# Side-chain changes in a minibinder against a RiboL-PSP-HEPN domain protein

Target, a RiboL-PSP-HEPN domain-containing protein from Pseudomonadota: MKQKLESYILQIENFNELGKAELIDYFAYFITVVNEEETATSKQLKECFDVLRIEPYSNIPSYLSQKCKRGKGKKFIKKSSGYILERAVELEIQKTLSTGPSKKETSFLLRNLIEDIANSHQRSFLQEAIDCYEIGAKRASIVLAWILTVNHLYEYIFKHKKMEFDSVLAANTDKRIKILKITTIDDFTEIPEGKFIEFCRSSKIITNDVRKILEEKLGTRNSSAHPSAISISELKATEFIQDLIENVVLKYKI

Starting binder, 87 residues: MKREEKKKLRQIYKFLQRLFSAYVRSKDKKEKKRIIKIIVKLIEKYLGGDPIFMELAKRLKNSKSEKEQANLMAQIIWLAQELIHDQ

Backbone model:
Amino acid sequence: MKQKLESYILQIENFNELGKAELIDYFAYFITVVNEEETATSKQLKECFDVLRIEPYSNIPSYLSQKCKRGKGKKFIKKSSGYILERAVELEIQKTLSTGPSKKETSFLLRNLIEDIANSHQRSFLQEAIDCYEIGAKRASIVLAWILTVNHLYEYIFKHKKMEFDSVLAANTDKRIKILKITTIDDFTEIPEGKFIEFCRSSKIITNDVRKILEEKLGTRNSSAHPSAISISELKATEFIQDLIENVVLKYKI
Amino acid sequence: MKREEKKKLRQIYKFLQRLFSAYVRSKDKKEKKRIIKIIVKLIEKYLGGDPIFMELAKRLKNSKSEKEQANLMAQIIWLAQELIHDQ
């Protein structure tokens, strides 16, 4: 949640100048739309302030109750488990986020990740992904960041975890996969990426949390690259790169 | 797909990745244009039987912006990978 919330607020121009009541609206959007929860509760909204170390609005429950009242100032709809934004307010926030912080600010944060990577080949790939992001080529940035992450795992496994991976590969029953062990790094490319992630988890090379991240991001990469795919938000591209570098590339060091 | 065909397709995939990397790193507009022409010809020669690849190659050939060109190259690379792993 913390990393995802921090990435989200980068899309909010002049975030530090917003009033605390306005922040409640943006945090509700984060919880229900970005984080895909059914509703936002007063507790969850307060947690967003706490995670960011921002002094919370003094009475979040009162704000929500008042903004549910029918009339000109209505912003929320009460549900049995919490609150959701009125459709018009949600769409207005969505429009605001699509014109979010400058690419320069976002690029600076992404480029700081380059300095944490020791391997020059991986730094070059990350540089290329960020270069694509900076010219607005969000599909390209996602595809390159994915290639970087998968190649990183191939090298990590080949160097440090080959026996563990080969043991699972040799026991594999999926007939699409013909190899029984990894002889060269190129052999990894004979394994469909979904099965590769599965084998990484079965061999306990990656944690279950990392498996969940990789499976989610594989889905995002596929939907982003598909020729008939719809548009991709700045937030989605930024989150994709940051999550993969911080949770996978920097976690499993070659 | 036969083993030999998959091996050749993997070679094409790796070459596409190198061309894409060269495109992104280049500061020379003429060099970028040459790289696009090489990618289009590679698709026409080895992937021309696939109407989705041919449509992407057509769009890449006619594209005027670096944003669109980079995104199309990424889609081509993804589709090549999908072809390798899809029966």
């Amino acid at each position: 949640m913390k990393q995802k919330l921090e990435s989200y607020i980068l899309q909010i121009e002049n975030f530090n100048e917003l009033g605390k009541a306005e922040l409640i609206d943006y945090f509700a959007y984060f919880i229900t739309v970005v984080n895909e929860e059914e509703t936002a509760t007063s507790k969850q909204l307060k947690e967003c302030f706490d995670v960011l170390r921002i002094e919370p609005y003094s009475n979040i429950p009162s704000y929500l109750s008042q903004k549910c009242k029918r009339g000109k100032g209505k912003k929320f709809i009460k549900k049995s488990s919490g609150y959701i934004l009125e459709r018009a307010v949600e769409l207005e926030i969505q429009k605001t986020l699509s014109t979010g912080p400058s690419k320069k600010e976002t690029s600076f944060l992404l480029r700081n990740l380059i300095e944490d990577i020791a391997n020059s080949h991986q730094r070059s790939f990350l540089q290329e992904a960020i270069d694509c992001y900076e010219i607005g080529a969000k599909r390209a940035s996602i595809v390159l960041a994915w290639i970087l992450t998968v190649n990183h795992l191939y090298e990590y496994i080949f160097k440090h975890k080959k026996m563990e991976f080969d043991s699972v590969l040799a026991a594999n029953t999926d007939k699409r996969i013909k190899i029984l062990k990894i002889t060269t790094i190129d052999d990894f490319t004979e394994i469909p990426e979904g099965k590769f992630i599965e084998f990484c988890r079965s061999s306990k090379i990656i944690t279950n949390d990392v498996r969940k991240i990789l499976e989610e991001k594989l889905g995002t990469r596929n939907s982003s690259a598909h020729p008939s795919a719809i548009s991709i938000s700045e937030l989605k591209a930024t989150e994709f790169i940051q999550d993969l570098i911080e949770n996978v590339v920097l976690k499993y060091k070659i | 797909m036969k083993r030999e065909e998959k091996k050749k397709l993997r070679q094409i995939y790796k070459f596409l990745q190198r061309l894409f990397s060269a495109y992104v790193r280049s500061k020379d507009k003429k060099e970028k244009k040459r790289i696009i022409k090489i990618i289009v010809k590679l698709i026409e020669k080895y992937l021309g039987g696939d109407p989705i690849f041919m449509e992407l190659a057509k769009r890449l050939k006619n594209s005027k912006s670096e944003k669109e060109q980079a995104n199309l190259m990424a889609q081509i690379i993804w589709l090549a990978q999908e072809l390798i792993h899809d029966q």

The binder met the target mainly through two helices. Binder helix 1 faced the target's acidic Glu128, Asp186 and Glu190 and its nonpolar Cys132, Ala140 and Leu144. Binder helix 4 lay against target residues Gly136 to Val143, Glu190 to Pro192 and Glu193, and Arg221 to Pro227. All structures and binding outcomes were computed, not measured in the laboratory.

## Step 1: W78Y

W78Y was predicted to leave binding about unchanged and was not kept. In binder helix 4, Trp78 lay against target Arg221, Asn222, Ala225, His226 and Pro227 and hydrogen-bonded to Asn222. Tyrosine lost that bond and the Pro227 contact, but binder Leu79 reached the proline instead. Another large aromatic ring apparently covered this surface adequately.

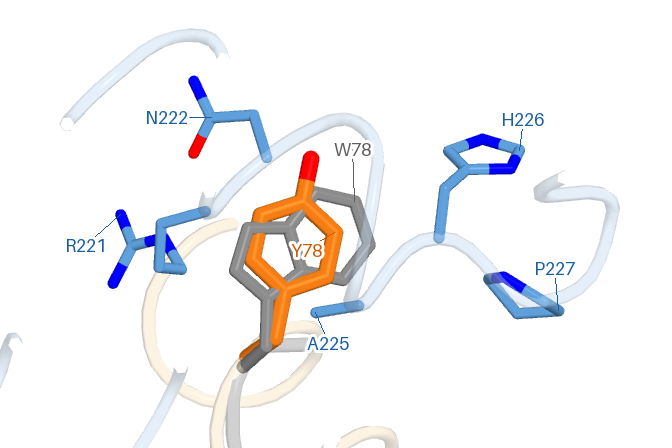
W78Y beside target Arg221, Asn222 and Ala225 to Pro227, with the old side chain gray, the new one orange and target residues blue. Each close-up shows one of several predicted models, with close polar atoms joined by dashes; only those that persist from model to model count as bonds in the text.

## Step 2: V24Y

The V24Y variant, built from the starting design, was modelled as a far weaker binder and was dropped. Val24 in binder helix 1 fitted against target Glu128 and Cys132. With tyrosine, the binder could not be placed reliably, perhaps because the ring was too large for the space.

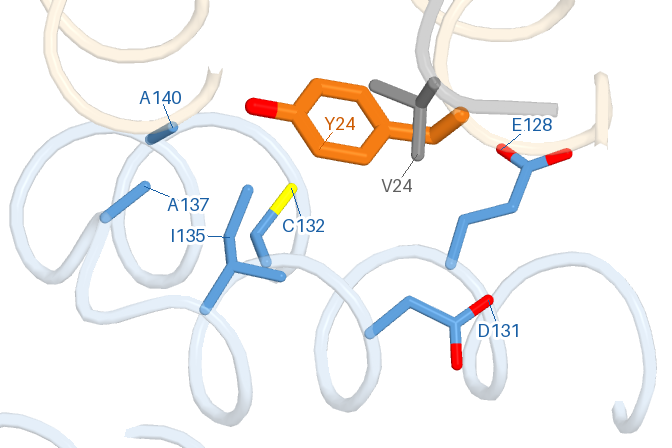
V24Y with target Glu128, Asp131, Cys132 and Ile135.

## Step 3: F20L and N71D

Together, F20L and N71D were computed to be favorable, and this variant became the best design so far. In binder helix 1, Leu20 kept phenylalanine's contact with target Leu144 but not with Ala140, while binder Gln17 came against target Ile147.

In helix 4, Asp71 retained asparagine's packing against target Ala137 and Arg139 and its hydrogen bonds to the backbone of Arg139 and Ala140. A carboxylate may suit these backbone amides near the start of a target helix, although neither change was tested alone.

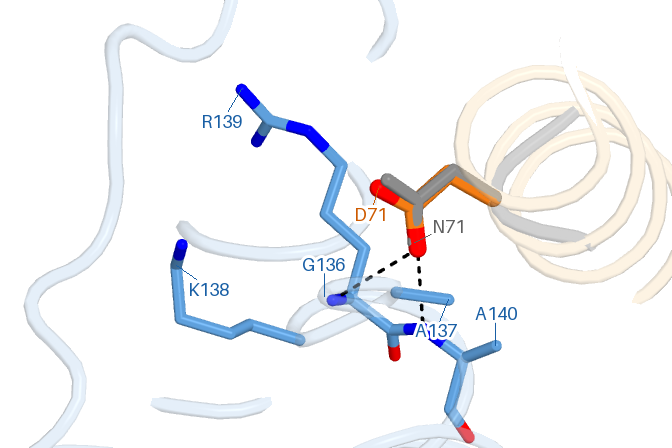
N71D with target residues Gly136 to Ala140.

## Step 4: R25Y

Predicted binding for R25Y was far worse than for the best design so far, so arginine stayed. Arg25 in binder helix 1 rested against target Glu128 and formed a salt bridge with it, whereas tyrosine only grazed that residue. Loss of the charge pair probably outweighed a new salt bridge between binder Arg10 and target Glu190.

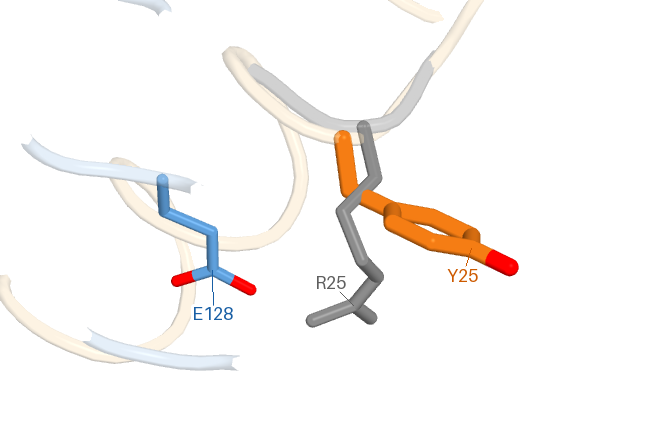
R25Y beside target Glu128.

## Step 5: W78Y

W78Y, now alongside Leu20 and Asp71, was again expected to make little difference to binding, and tryptophan was retained. As before, the ring lost its hydrogen bond to target Asn222, and binder Leu79 took over the contact with target Pro227. The repeat suggested that this hydrogen bond was dispensable.

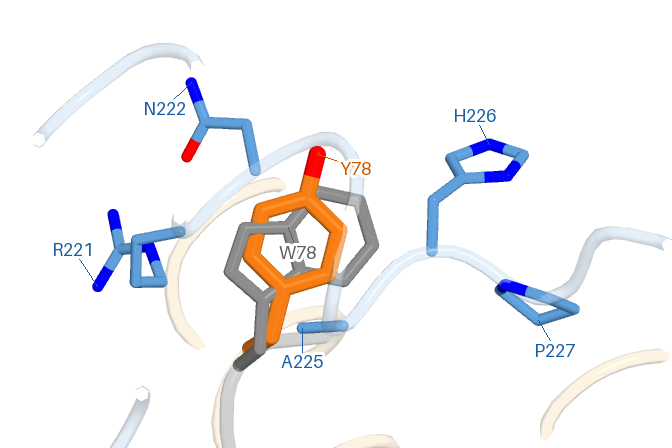
W78Y with target Arg221, Asn222 and Ala225 to Pro227.

## Step 6: K67S and D71A

The variant carrying K67S and D71A was a far weaker binder in the prediction and was discarded. In binder helix 4, Lys67 had touched target Gly136, and Asp71 had bonded to the backbone of target Arg139 and Ala140. No dependable bound arrangement emerged for the variant. An alanine side chain cannot accept those hydrogen bonds, which is a plausible cause, but the serine may also have contributed.

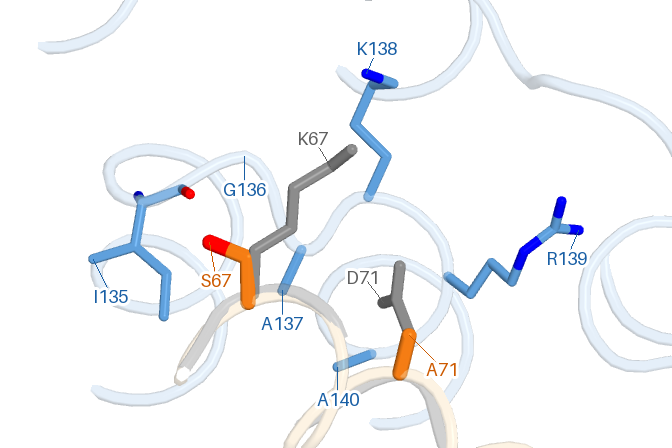
K67S and D71A, laid onto the earlier design's pose, with target Ile135 to Ala140.

## Step 7: I39A

I39A was computed to be unfavorable and was not adopted. Neither isoleucine nor alanine at this position in binder helix 2 made a consistent target contact, so the interface did not explain the result. The larger side chain may have supported the binder's own fold.

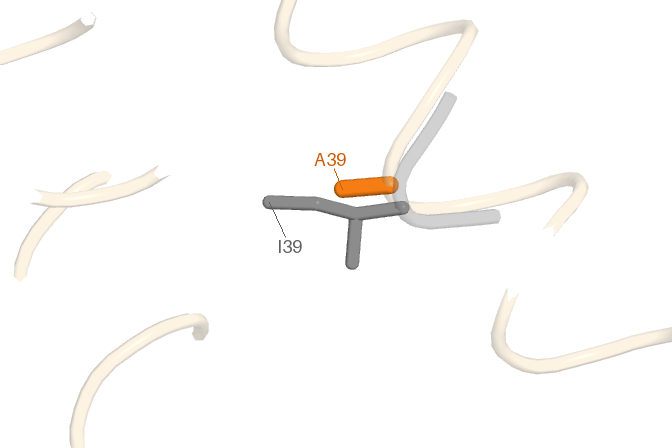
I39A, with no target residue near enough to be drawn.

## Step 8: K67Y and Q75H

With K67Y and Q75H, modelled binding fell far below that of the best design so far, and both were rejected. Binder Tyr67 still touched target Gly136. Also in helix 4, His75 kept glutamine's hydrogen bonds to the backbone of target Ala225 and His226 and added packing against His226 and Pro227. However, binder Trp78 lost contact with target His226, and binder Val24 with target Glu128. The new rings may have disturbed the fit, though their effects could not be separated.

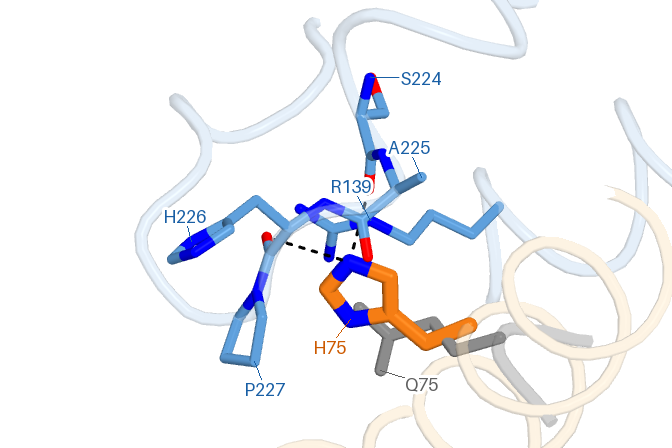
Q75H with target Arg139 and Ser224 to Pro227.

## Step 9: Q81K and H85R

Q81K with H85R was predicted to weaken binding greatly and was set aside. Near the end of binder helix 4, Gln81 had hydrogen-bonded to target Glu193 and Arg221; lysine merely brushed Tyr154, Thr189 and Glu193. Binder Arg85 kept histidine's contact with target Pro192 but lost Glu190. Glutamine both donates and accepts hydrogen bonds, so it may bridge an acid and a base as lysine cannot, but either change could have caused the decline.

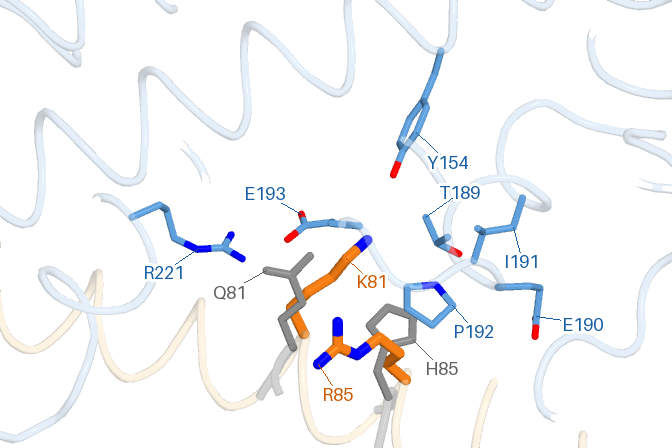
Q81K and H85R with target Glu190, Pro192, Glu193 and Arg221.

## Step 10: R10K and Y13I

Built from the best design so far, the R10K and Y13I variant was modelled as much weaker and was not kept. In binder helix 1, Arg10 had lain against target Glu190; lysine formed a salt bridge with it and a hydrogen bond to Thr189. Binder Tyr13 had lightly touched target Ile147, whereas isoleucine found no lasting partner. Binder Gln81 also lost its bonds to target Glu193 and Arg221, suggesting an effect that spread to helix 4.

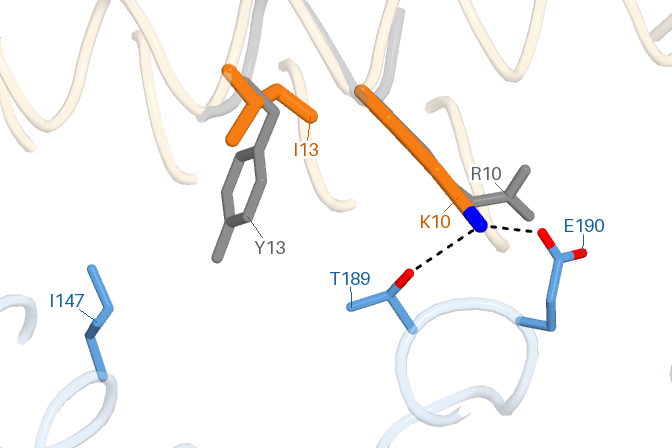
R10K and Y13I with target Ile147, Thr189 and Glu190.

## Step 11: R25K and W78H

The pairing of R25K and W78H was computed to be highly unfavorable and was dropped. Binder Lys25 preserved the salt bridge to target Glu128. Binder His78 lost tryptophan's contacts with target His226 and Pro227 and its hydrogen bond to Asn222. The smaller ring was a plausible cause, although a cost from lysine could not be excluded.

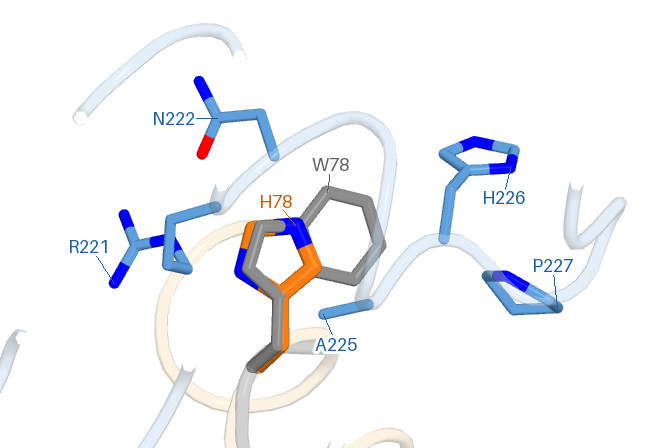
W78H with target Arg221, Asn222 and Ala225 to Pro227.

## Step 12: R10T and A70G

Expected binding for R10T with A70G was far poorer than for the best design so far, and neither was retained. Binder Thr10 no longer reached target Glu190 and only skimmed Thr189. Binder Gly70, like alanine, made marginal contact with target Ala137 and Ala140, while binder Gln75 lost its bond to the backbone of target Ala225. Shorter reach at position 10, a helix 4 loosened by glycine, or both may have been responsible.

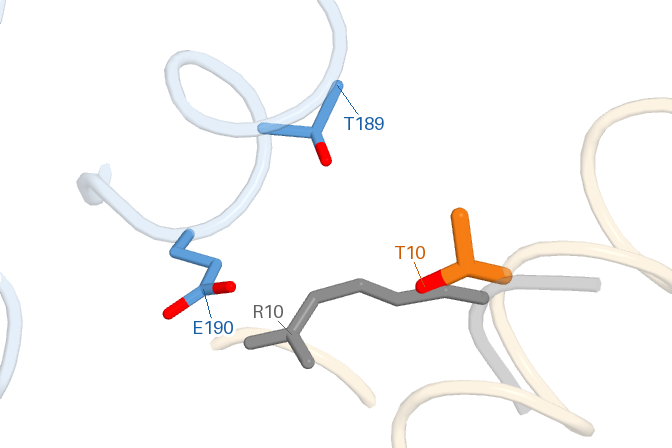
R10T beside target Thr189 and Glu190.

## Step 13: K14Y and L56R

K14Y and L56R together were predicted to weaken binding sharply and were discarded. In binder helix 1, tyrosine replaced Lys14's salt bridge to target Asp186 with glancing contacts. In helix 3, Arg56 lay against target Pro227 as leucine had, and binder Gln75 again lost its bond to target Ala225. Removing a charge pair and placing a charge beside a nonpolar proline could each have been costly.

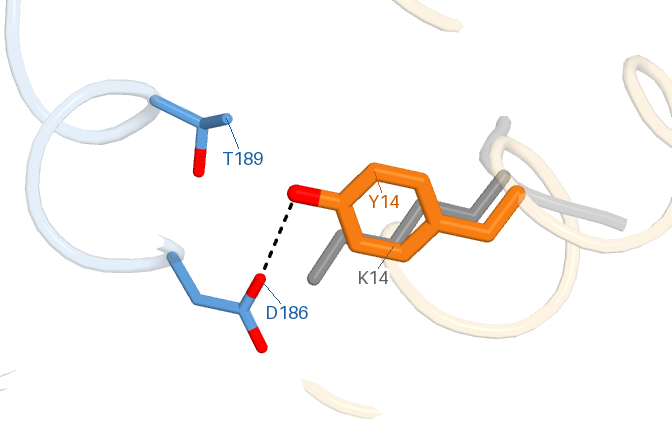
K14Y beside target Asp186 and Thr189.

## Step 14: W78S and E82L

The W78S and E82L variant was modelled as a weaker binder and was not carried forward. Of tryptophan's target contacts, binder Ser78 kept only Ala225, and binder Gln81 lost its bond to target Arg221. One helical turn along, binder Leu82 settled against target Asn222, which glutamate had scarcely reached, and binder Ile52 met target Pro227. These contacts may have partly compensated for the missing ring.

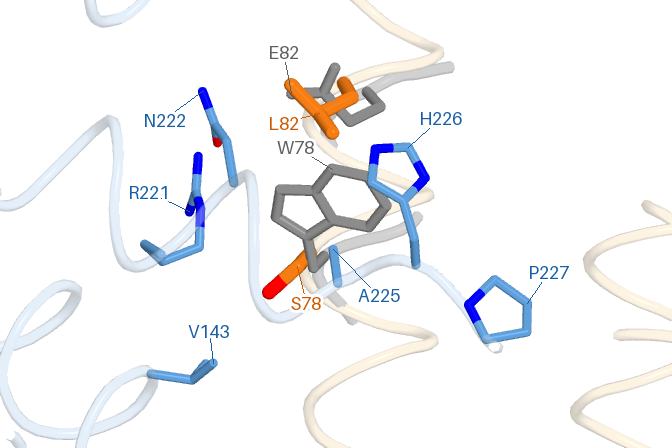
W78S and E82L with target Arg221, Asn222 and Ala225 to Pro227.

## Step 15: R10K

R10K alone had no clear effect on computed binding, so arginine stayed. Lysine exchanged arginine's packing against target Glu190 for a salt bridge, and either long, basic side chain seemed adequate. This implicated Y13I, alone or in combination with R10K, in the decline at step 10.

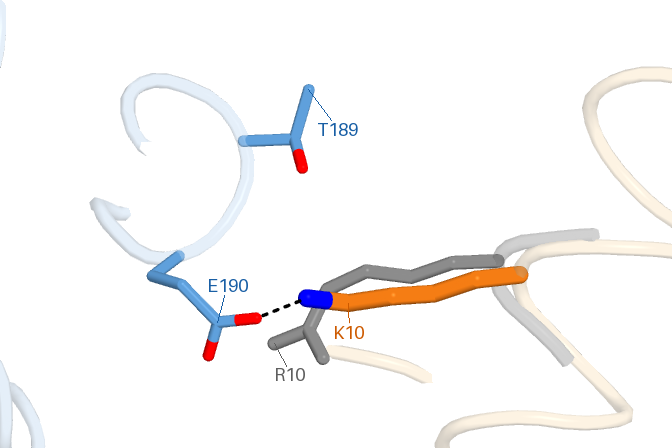
R10K beside target Thr189 and Glu190.

## Step 16: S21R

Predicted binding for S21R was better than for the best design so far, and the change was kept. Ser21 in binder helix 1 had hydrogen-bonded to target Glu128. Arginine formed a salt bridge with that glutamate and lay against both it and target Phe125. The gain probably came from a second positive partner for Glu128, alongside binder Arg25, and from the added packing.

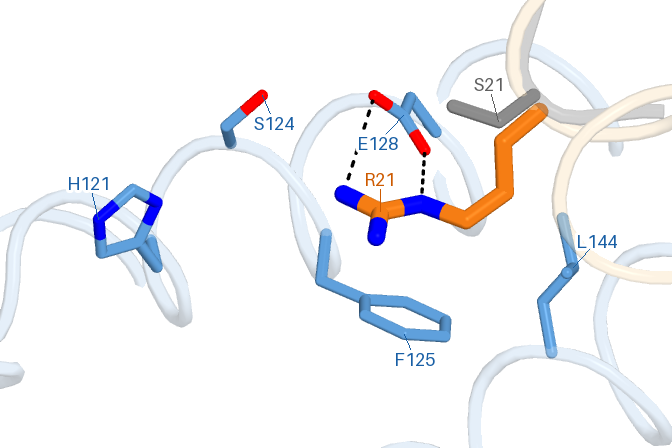
S21R with target His121, Ser124, Phe125, Glu128 and Leu144.

## Step 17: K67A

K67A was expected to weaken binding and was rejected. Binder Lys67 had touched only target Gly136, whereas alanine also met Ile135 and Ala137, and binder Asp71 gained a hydrogen bond to the backbone of target Lys138. These added contacts did not account for the loss.

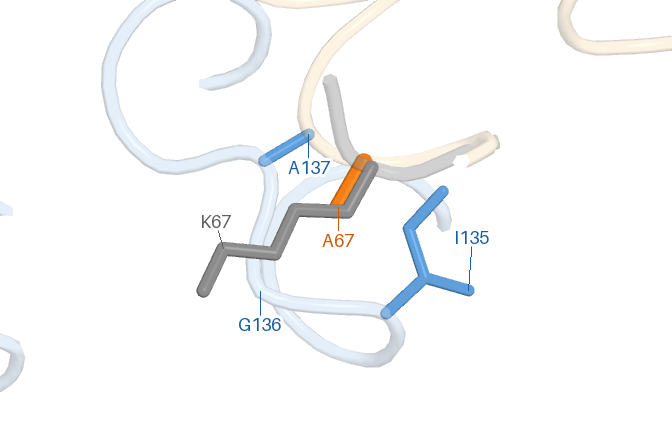
K67A with target Ile135, Gly136 and Ala137.

## Final design: F20L, S21R and N71D

The best design overall came from step 16 and was predicted to bind far better than the starting design, with a confidently modelled interface.

Final sequence: MKREEKKKLRQIYKFLQRLLRAYVRSKDKKEKKRIIKIIVKLIEKYLGGDPIFMELAKRLKNSKSEKEQADLMAQIIWLAQELIHDQ

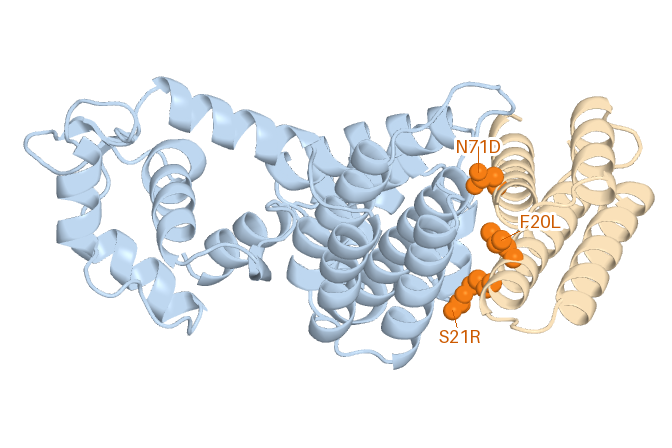
The final complex, with the target pale blue, the binder pale orange and the side chains changed by F20L, S21R and N71D as orange spheres.

## What this target wants from a binder

Along binder helix 1, the predictions favored long, positive side chains facing the target's acids: Arg21 and Arg25 at Glu128, arginine or lysine at position 10 near Glu190, and probably Lys14 at Asp186. Compact Val24 suited the space by target Cys132, and Leu20, introduced together with Asp71, covered target Leu144.

Along helix 4, they favored hydrogen-bonding side chains, though the evidence came from paired changes: Asp71 and Gln75 for the target backbone, and Gln81 between target Glu193 and Arg221. Position 78 was served about equally by tryptophan and tyrosine.

The predictions argued against tyrosine at binder position 24 or 25 and against trimming Ile39 or Lys67 to alanine. Less directly, they discouraged shrinking residue 78 or replacing Tyr13. Few target contacts did not make a residue safe to change, and added contacts did not guarantee stronger predicted binding.